User: The target is cellulose synthase (UDP-forming) from Sphingobium, possibly a single domain of it.

Target sequence: MLFVKSFPVAEGQDMALLGHDREAIARFASLLLTEIAATATDEQMSGFFLSIGKRLAASYPTGNVRELERLTQHANLVWQAFNWGHVRFDMDDEGIDIFHEDLPRSLEGDAQGLWSRAAPLILKGAYDAWFRQVGGGGRLSTSIQRREAGRVELRHGI

Starting minibinder: MKEGTPEEQEATFRRLLEMQRRLRELKAEARNGTPSNELFRLWWDFVDELDTYSDQLGGKLSFREIVEELDVADAAERAA

The two are predicted to dock like this:
């Protein structure tokens, strides 16, 4: 019987290696953020972060799912894979409240704290794109309602 | 909403009244504590109708403007 072995189960050494790779990626992302901040207007930066969110949603599409629990499960599988926390949704008669929690508070190497600006906009782009996959013909909008360290509240609707 | 023949204007008015009735039902469901999963479906059904109406107008009105028209139509019906 032949198996293609997956990576070994995490141990102390494996956890250290995983931490090294994640730190290196975070430091690279921080360099990218710094370069963007040095060369772009605030409007261009905001558009860039929104576009990252849009591409994330396109990479992990939900389709036109009309079951809130299935959408929640999908979104949380994506966030778990990114280690970007989790989300819950609440409904009222005018739209969808989006509560995103346990977002990384900072990135390694991000001396200017640009992640605190980037993350809410990336989330805005992602949730907006996912809900456009459900419906509304592109005529609905997503807005950031509140941002705190590790938490973002958004709203999708009319 | 003076576009079209008198018959088309009347059909548009009746459609706006039906959409307003559906919006009132959605609001009532929300106030009555209908679970978010069911409210999600109902809300998207209403959005689908807004989208269809907006397309028929060639996108001239935003969803917010259409909802405002629903309120106007409702007020006109009650005054009649």
């Amino acid at each position: 019987m032949l198996f293609v072995k997956s990576f070994p189960v995490a141990e102390g050494q494996d956890m250290a290696l995983l931490g090294h790779d994640r730190e290196a990626i975070a430091r690279f992302a921080s360099l990218l953020l710094t370069e963007i901040a040095a060369t772009a207007t605030d409007e261009q930066m905001s558009g860039f972060f929104l576009s990252i969110g849009k591409r994330l949603a396109a990479s992990y599409p939900t389709g036109n799912v009309r079951e809130l629990e299935r959408l929640t499960q999908h979104a949380n599988l994506v966030w778990q894979a990114f280690n970007w926390g989790h989300v819950r949704f609440d409904m009222d008669d005018e739209g969808i409240d989006i509560f995103h929690e346990d977002l990384p508070r900072s990135l390694e190497g991000d001396a200017q704290g640009l992640w605190s600006r980037a993350a809410p906009l990336i989330l805005k782009g992602a949730y907006d794109a996912w809900f456009r996959q459900v419906g509304g013909g592109g005529r609905l909008s997503t807005s950031i309602q509140r941002r705190e360290a590790g938490r973002v509240e958004l709203r999708h609707g009319i | 909403m003076k576009e079209g023949t008198p018959e088309e204007q009347e059909a548009t008015f009746r459609r706006l009244l039906e959409m307003q009735r559906r919006l009132r039902e959605l609001k009532a469901e929300a106030r009555n504590g209908t679970p978010s999963n069911e409210l999600f479906r109902l809300w998207w059904d209403f959005v689908d109708e807004l989208d269809t109406y907006s397309d028929q107008l060639g996108g001239k009105l935003s969803f917010r403007e259409i909802v405002e028209e629903l309120d106007v139509a409702d007020a006109a019906e009650r005054a009649a």

What is the site like?

Reply: The target offers a hydrophobic surface that includes Leu68, Leu71, Met91, Ile96, Phe131 and Leu140. Around it lie Arg66, Arg139 and an acidic stretch from Asp92 to Glu94. All structures and outcomes here are model predictions, not experimental results.

User: The starting binder is the first reference. What does p.Glu18Asp/p.Trp43Phe/p.Val67His do to it?

Reply: Binder Trp43, in helix 2, lies against target Met91, Ile96 and Leu140; binder Glu18 and Val67 have no lasting contacts. These mutations are expected to reduce affinity sharply. No reliable complex emerges, so the cause is unclear.

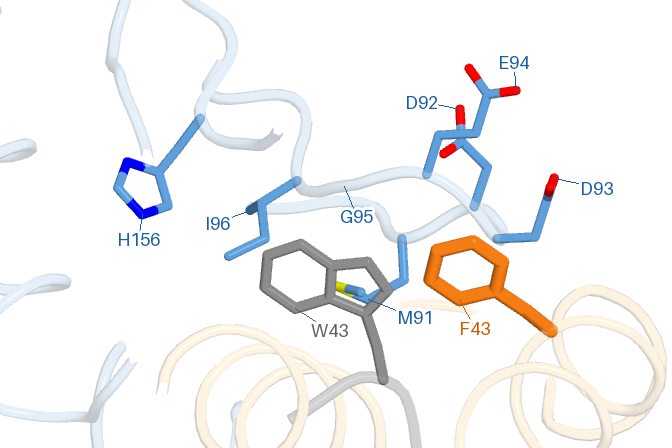
Binder p.Trp43Phe is overlaid on the reference pose, old side chain gray and new orange, with target residues including Met91 and Ile96 blue. Throughout, dashed lines are the polar contacts of just the one model drawn; only those that persist from model to model count as bonds in the text.

User: What about p.Lys27Arg/p.Asn37Ala/p.Phe63Arg?

Reply: Binder Lys27 pairs with target Asp93, Asn37 hydrogen-bonds to the target backbone at Leu68 and Glu69, and Phe63, in helix 3, covers target Arg139, Leu140 and Ile158. Reduced affinity is expected. Arg27 keeps the salt bridge, but Ala37 loses the hydrogen bonds. Arg63 bonds to the target backbone while bringing positive charge near target Arg139, another plausible cost.

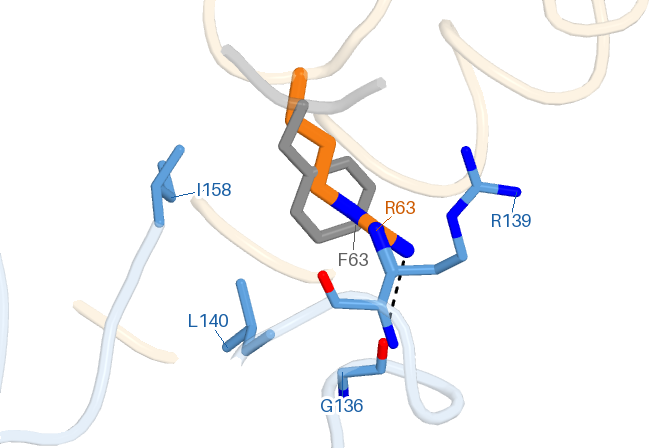
Binder p.Phe63Arg is shown with target Arg139, Leu140 and Ile158.

User: And p.Phe63Asp alone?

Reply: Replacing that same ring is expected to reduce affinity greatly. The binder's placement becomes uncertain. Despite nearby target Arg139, a carboxylate apparently cannot substitute for hydrophobic packing.

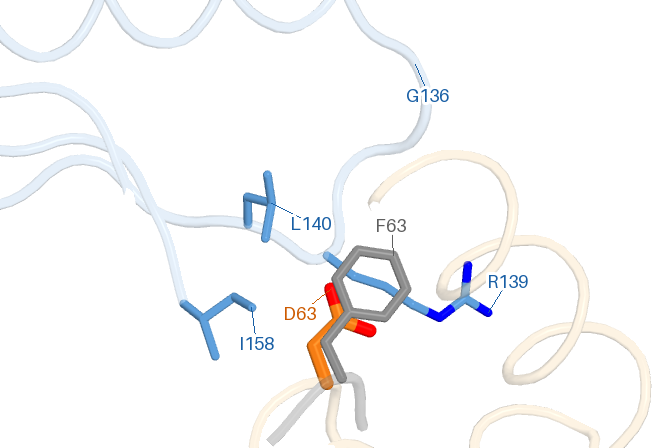
Binder p.Phe63Asp appears beside target Arg139 and Leu140.

User: How does p.Ala30Arg/p.Phe63Gln/p.Arg64Ile fare?

Reply: Besides Phe63, this changes binder Ala30, a loop residue touching target Asp93, and Arg64, which bonds to the backbone of target Ile158. A large reduction in affinity is expected. There is no dependable pose, though losing the ring again is a likely contributor.

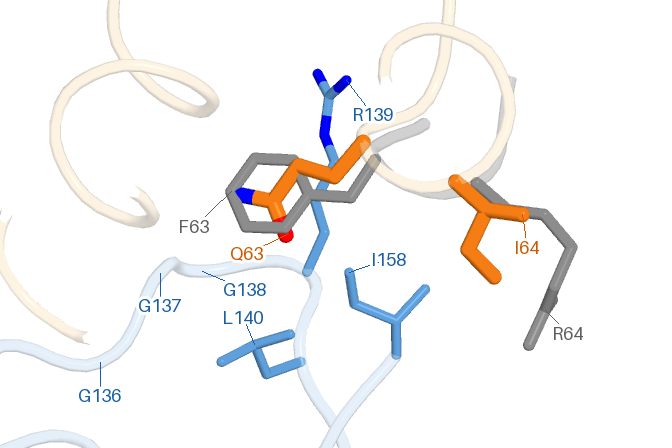
Binder p.Phe63Gln/p.Arg64Ile is drawn with target Arg139 and Ile158.

User: What of p.Phe40Leu/p.Val47Leu/p.Ser54Asp?

Reply: In binder helix 2, Phe40 nestles among target Leu68, Leu71, Met91, Ile96 and Phe131, Val47 grazes target Leu140, and Ser54 hydrogen-bonds to target Arg139. This candidate is expected to reduce affinity severely, and it has no clear docking position. Leucine may underfill the space around position 40, but that mutation is not isolated here.

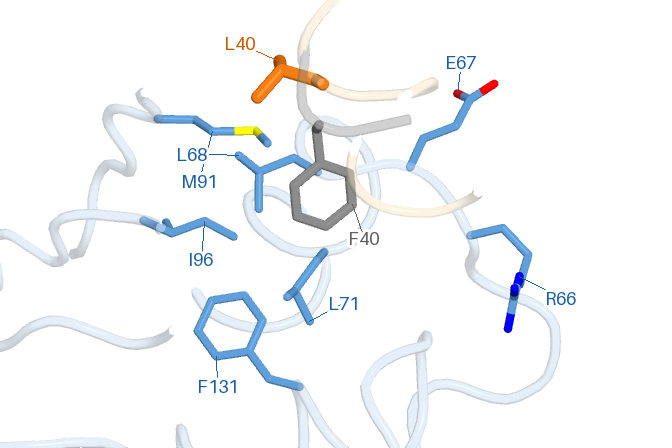
Binder p.Phe40Leu is shown among target Leu68, Met91 and Phe131.

User: And p.Ser36Glu/p.Asp48Glu/p.Ser54Phe?

Reply: The binder's loop residue Ser36 bonds to the backbone of target Met91, Asp48 pairs with target Arg66, and Ser54 meets target Arg139. Expected affinity is greatly reduced. Each replacement is larger, so crowding is possible, but no trustworthy structure confirms it.

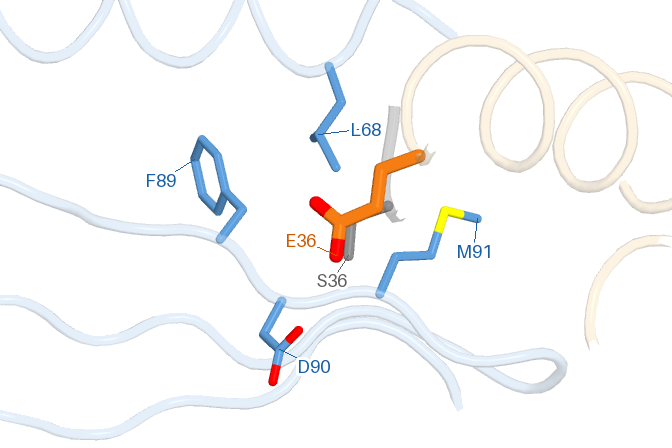
Binder p.Ser36Glu appears with target Asp90 and Met91.

User: What happens with p.Asp45Ser/p.Phe63Ile/p.Arg64His?

Reply: Binder Asp45 only brushes target Arg66, while Phe63 and Arg64 both reach target Ile158. The combination is expected to reduce affinity. Ile63 misses target Gly136 and Leu140, and His64 lacks the backbone hydrogen bond. Shape may therefore matter at position 63 as well as hydrophobicity.

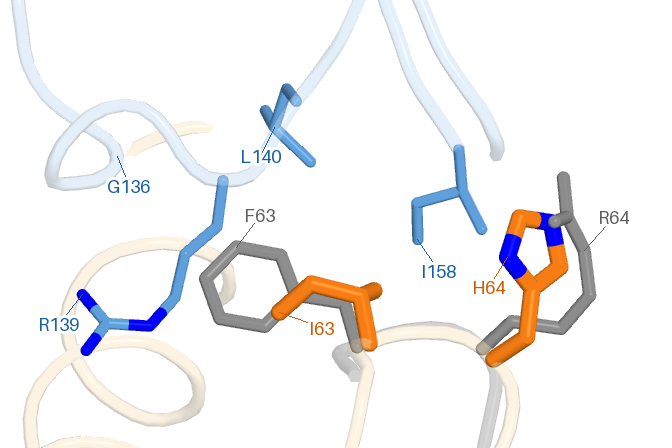
Binder p.Phe63Ile/p.Arg64His is shown with target Leu140 and Ile158.

User: How about p.Phe40Leu/p.Phe63Leu/p.Val67Leu?

Reply: Both binder rings rest on hydrophobic target residues, whereas Val67 has no stable partner. Affinity is expected to be much reduced. Leu40 loses target Leu71, Ile96 and Phe131, and Leu63 loses target Leu140. Binder Leu67 reaches target Ile158, apparently too little compensation.

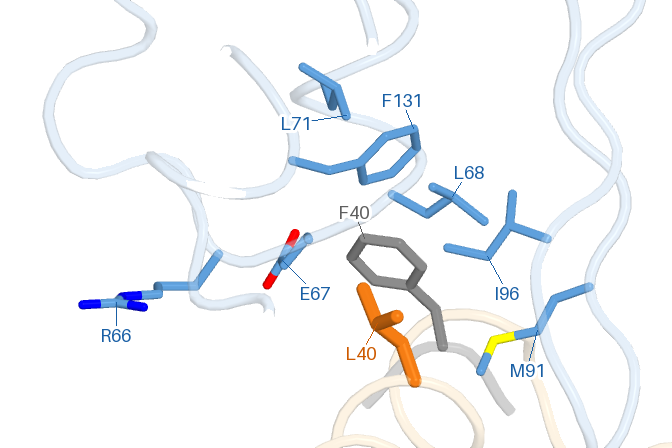
Binder p.Phe40Leu is drawn with target Leu71, Ile96 and Phe131.

User: And p.Lys27Asn/p.Ala30Gly/p.Asp55Glu?

Reply: Binder Lys27 and Ala30 contact target Asp93, and Asp55 pairs with target Arg139. Expected affinity is essentially unchanged, so the reference stays. Asn27 touches target Asp92, while Gly30 and Glu55 disengage. Binder Arg24 takes over the salt bridge to target Asp93, perhaps offsetting the losses.

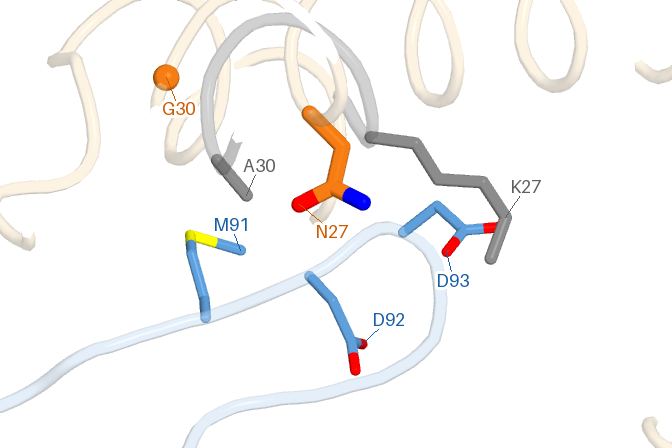
Binder p.Lys27Asn/p.Ala30Gly appears near target Asp92 and Asp93, with the old binder overlaid on the new pose.

User: What does p.Trp43Phe do by itself?

Reply: Binder Trp43 spans target Met91, Glu94, Gly95, Ile96, Leu140 and Gly157. The mutation is expected to reduce affinity markedly, leaving no convincing pose. In this binder, the smaller ring may not bridge that surface.

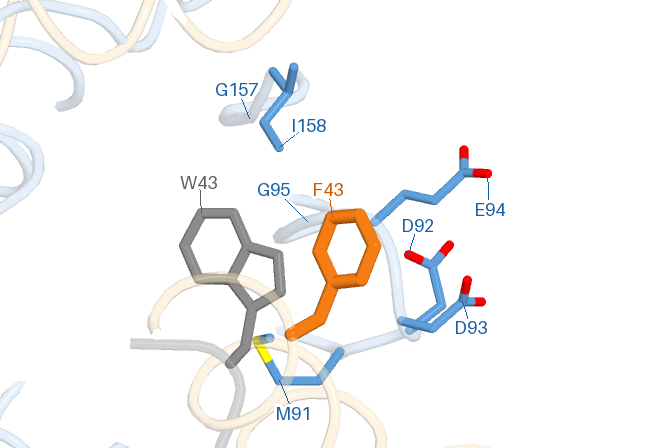
Binder p.Trp43Phe is overlaid on the reference pose beside target Met91, Gly95 and Gly157.

User: What about p.Ser36Phe/p.Trp44Gln/p.Phe63Gln?

Reply: Binder Trp44 lies against target Arg66, Phe131, Val134 and Leu140, with Ser36 at target Met91 and Phe63 at target Leu140. A steep reduction in affinity is expected. The arrangement is unresolved, but exchanging aromatic rings for polar amides probably sacrifices hydrophobic burial.

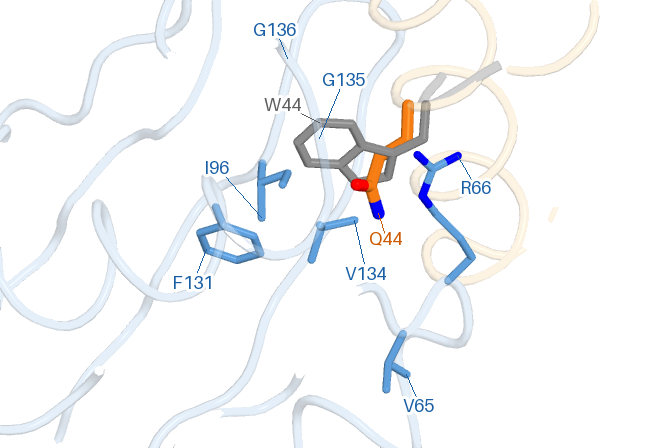
Binder p.Trp44Gln is overlaid on the reference pose near target Phe131 and Val134.

User: And p.Leu26Met/p.Ser36Asp/p.Val67Ala?

Reply: Binder Leu26 touches target Asp93, Ser36 bonds to target Met91, and Val67 is unengaged. Together these mutations are expected to reduce affinity heavily. Without a settled pose, repulsion between binder Asp36 and target Asp90 is only a guess.

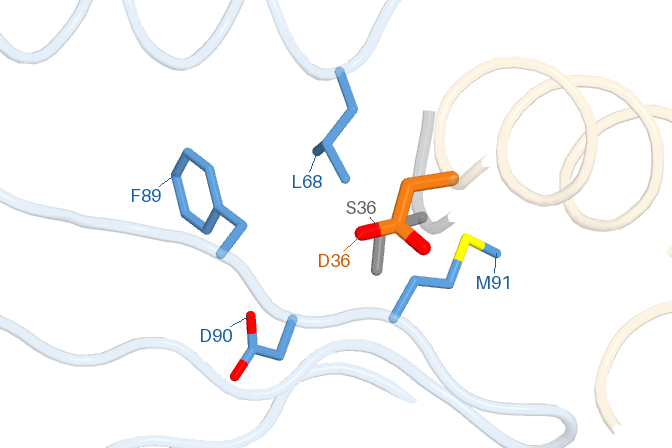
Binder p.Ser36Asp is shown with target Asp90 and Met91.

User: How does p.Asn37His/p.Leu39Lys/p.Leu50Phe compare?

Reply: Binder Asn37 holds the target backbone at Leu68 and Glu69, Leu39 rests on target Met91 and Asp92, and Leu50 skims target Ile158. Greatly reduced affinity is expected, with no credible complex. Lost hydrogen bonds or a charge beside target Met91 could contribute.

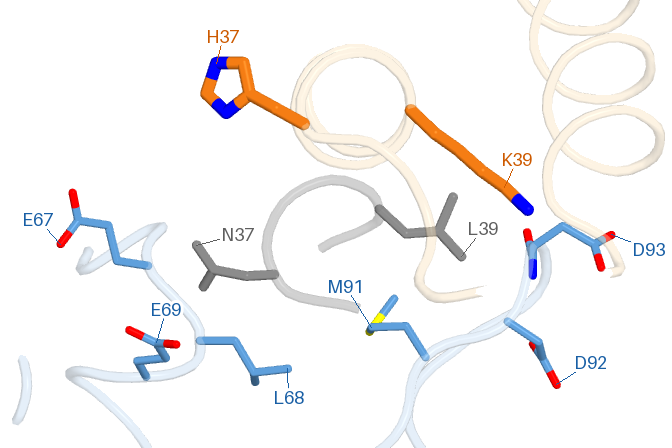
Binder p.Asn37His/p.Leu39Lys is overlaid on the reference pose by target Leu68, Glu69 and Met91.

User: What of p.Leu26Gln?

Reply: Leu26, in binder helix 1, leans on target Asp93. This mutation is expected to enhance affinity, and the candidate becomes the reference. Gln26 makes no persistent target contact. Instead, binder Leu23 and Arg24 replace Lys27 and Ala30 against target Asp93, with Arg24 forming a salt bridge. The benefit seems indirect, perhaps a repositioning of the helices, since that bridge appeared earlier without a net gain.

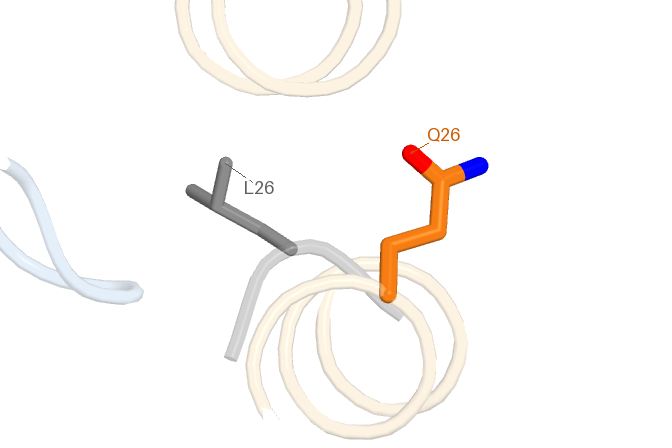
Binder p.Leu26Gln is shown with the old binder overlaid on the new pose.

User: And p.Leu39Met/p.Trp43Phe/p.Val67His on that reference?

Reply: Here binder Leu39 touches target Met91, Val67 touches target Ile158, and Trp43 supplements its packing with a bond to the backbone of target Asp93. Enhanced affinity is expected, and all three mutations join the reference. Met39 reaches target Met91 and Asp92, Phe43 keeps most of the packing, and His67 hydrogen-bonds to target Asp93 while touching target Glu94. Phe43 fared badly earlier, even with His67, so its tolerance may depend on Gln26 or Met39. No single mutation can take the credit.

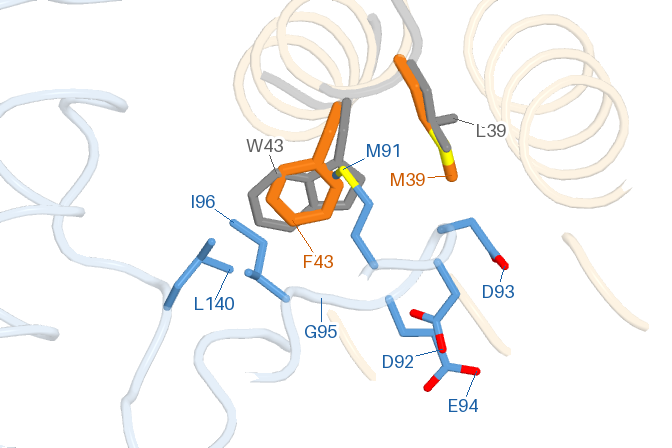
Binder p.Leu39Met/p.Trp43Phe appears with target Met91, Asp92 and Ile96.

User: What about p.Phe43Leu/p.Leu50Met/p.Ser54Pro?

Reply: Binder Phe43 stretches from target Met91 to Leu140, Leu50 meets target Ile158, and Ser54 bonds to target Arg139. This set is expected to reduce affinity sharply. Leu43 loses target Asp93, Glu94 and Leu140, and Met50 disengages. Pro54 still touches target Arg139, but gives up the hydrogen bond and may distort helix 2.

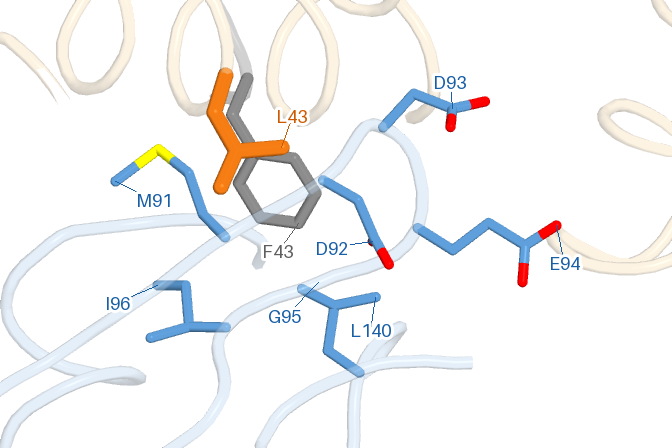
Binder p.Phe43Leu is drawn with target Met91, Ile96 and Leu140.

User: How does p.Phe40Tyr/p.Phe63Met/p.Arg64Trp fare?

Reply: Binder Phe40 reaches target Ile96, Phe131 and Val134, Phe63 covers target Arg139 and Leu140, and Arg64 pairs with target Glu94 and bonds to target Ile158. A reduction in affinity is expected. Tyr40 loses those hydrophobic partners, perhaps because its hydroxyl resists burial. Met63 misses target Leu140, and Trp64 keeps only its packing against target Ile158.

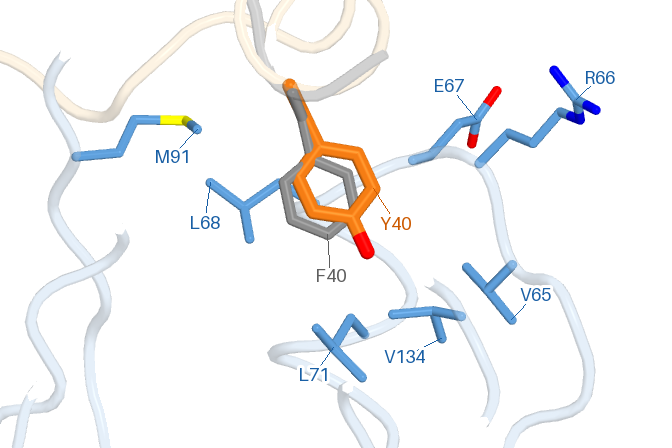
Binder p.Phe40Tyr is shown with target Leu68, Leu71 and Val134.

User: And p.Phe40Leu alone?

Reply: Binder Phe40 fills the hollow lined by target Leu71, Ile96, Phe131 and Val134. The swap is expected to reduce affinity. Leu40 retains only target Glu67, Leu68 and Met91, and binder Arg41 and Trp44 lose their packing against target Arg66. The ring probably both fills the hollow and seats its neighbours.

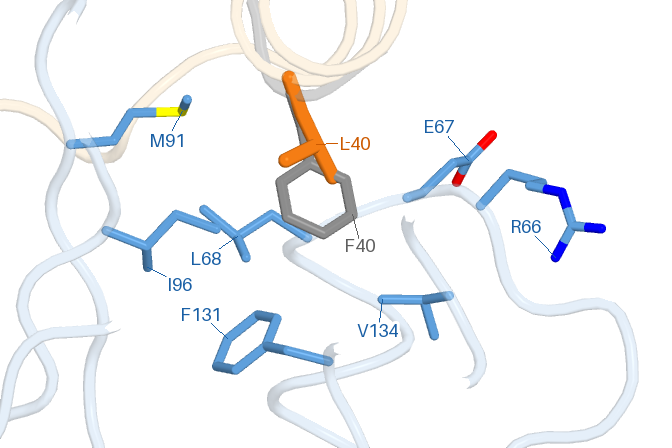
Binder p.Phe40Leu appears with target Met91, Ile96 and Phe131.

User: Which design is best overall?

Reply: The one carrying p.Leu26Gln/p.Leu39Met/p.Trp43Phe/p.Val67His, a combination expected to enhance affinity greatly over the start.

Its sequence: MKEGTPEEQEATFRRLLEMQRRLREQKAEARNGTPSNEMFRLFWDFVDELDTYSDQLGGKLSFREIHEELDVADAAERAA

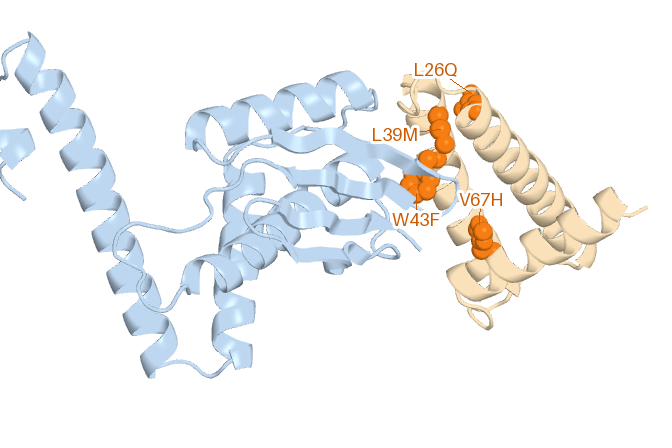
The whole complex shows the target pale blue, the binder pale orange and the mutated side chains as orange spheres.

User: What does this target want from a binder?

Reply: The predictions favor an aromatic face on binder helix 2: Phe40 and Trp44 against the target's Phe131 region, and a ring at position 43 over target Met91 and Ile96. Phenylalanine there is favored only in the design that also has Gln26, Met39 and His67. On helix 3, they favor Phe63 against target Arg139 and Leu140.

Around that core, the favored binder offers Arg24, Arg64 and His67 to the target's acidic stretch, Asn37 to the target backbone, and Asp51 and Ser54 to target Arg139, though none of these is tested alone. The predictions argue against leucine at binder position 40 and aspartate at 63 and, from combined mutations only, against other replacements of Phe63 or larger residues at 36.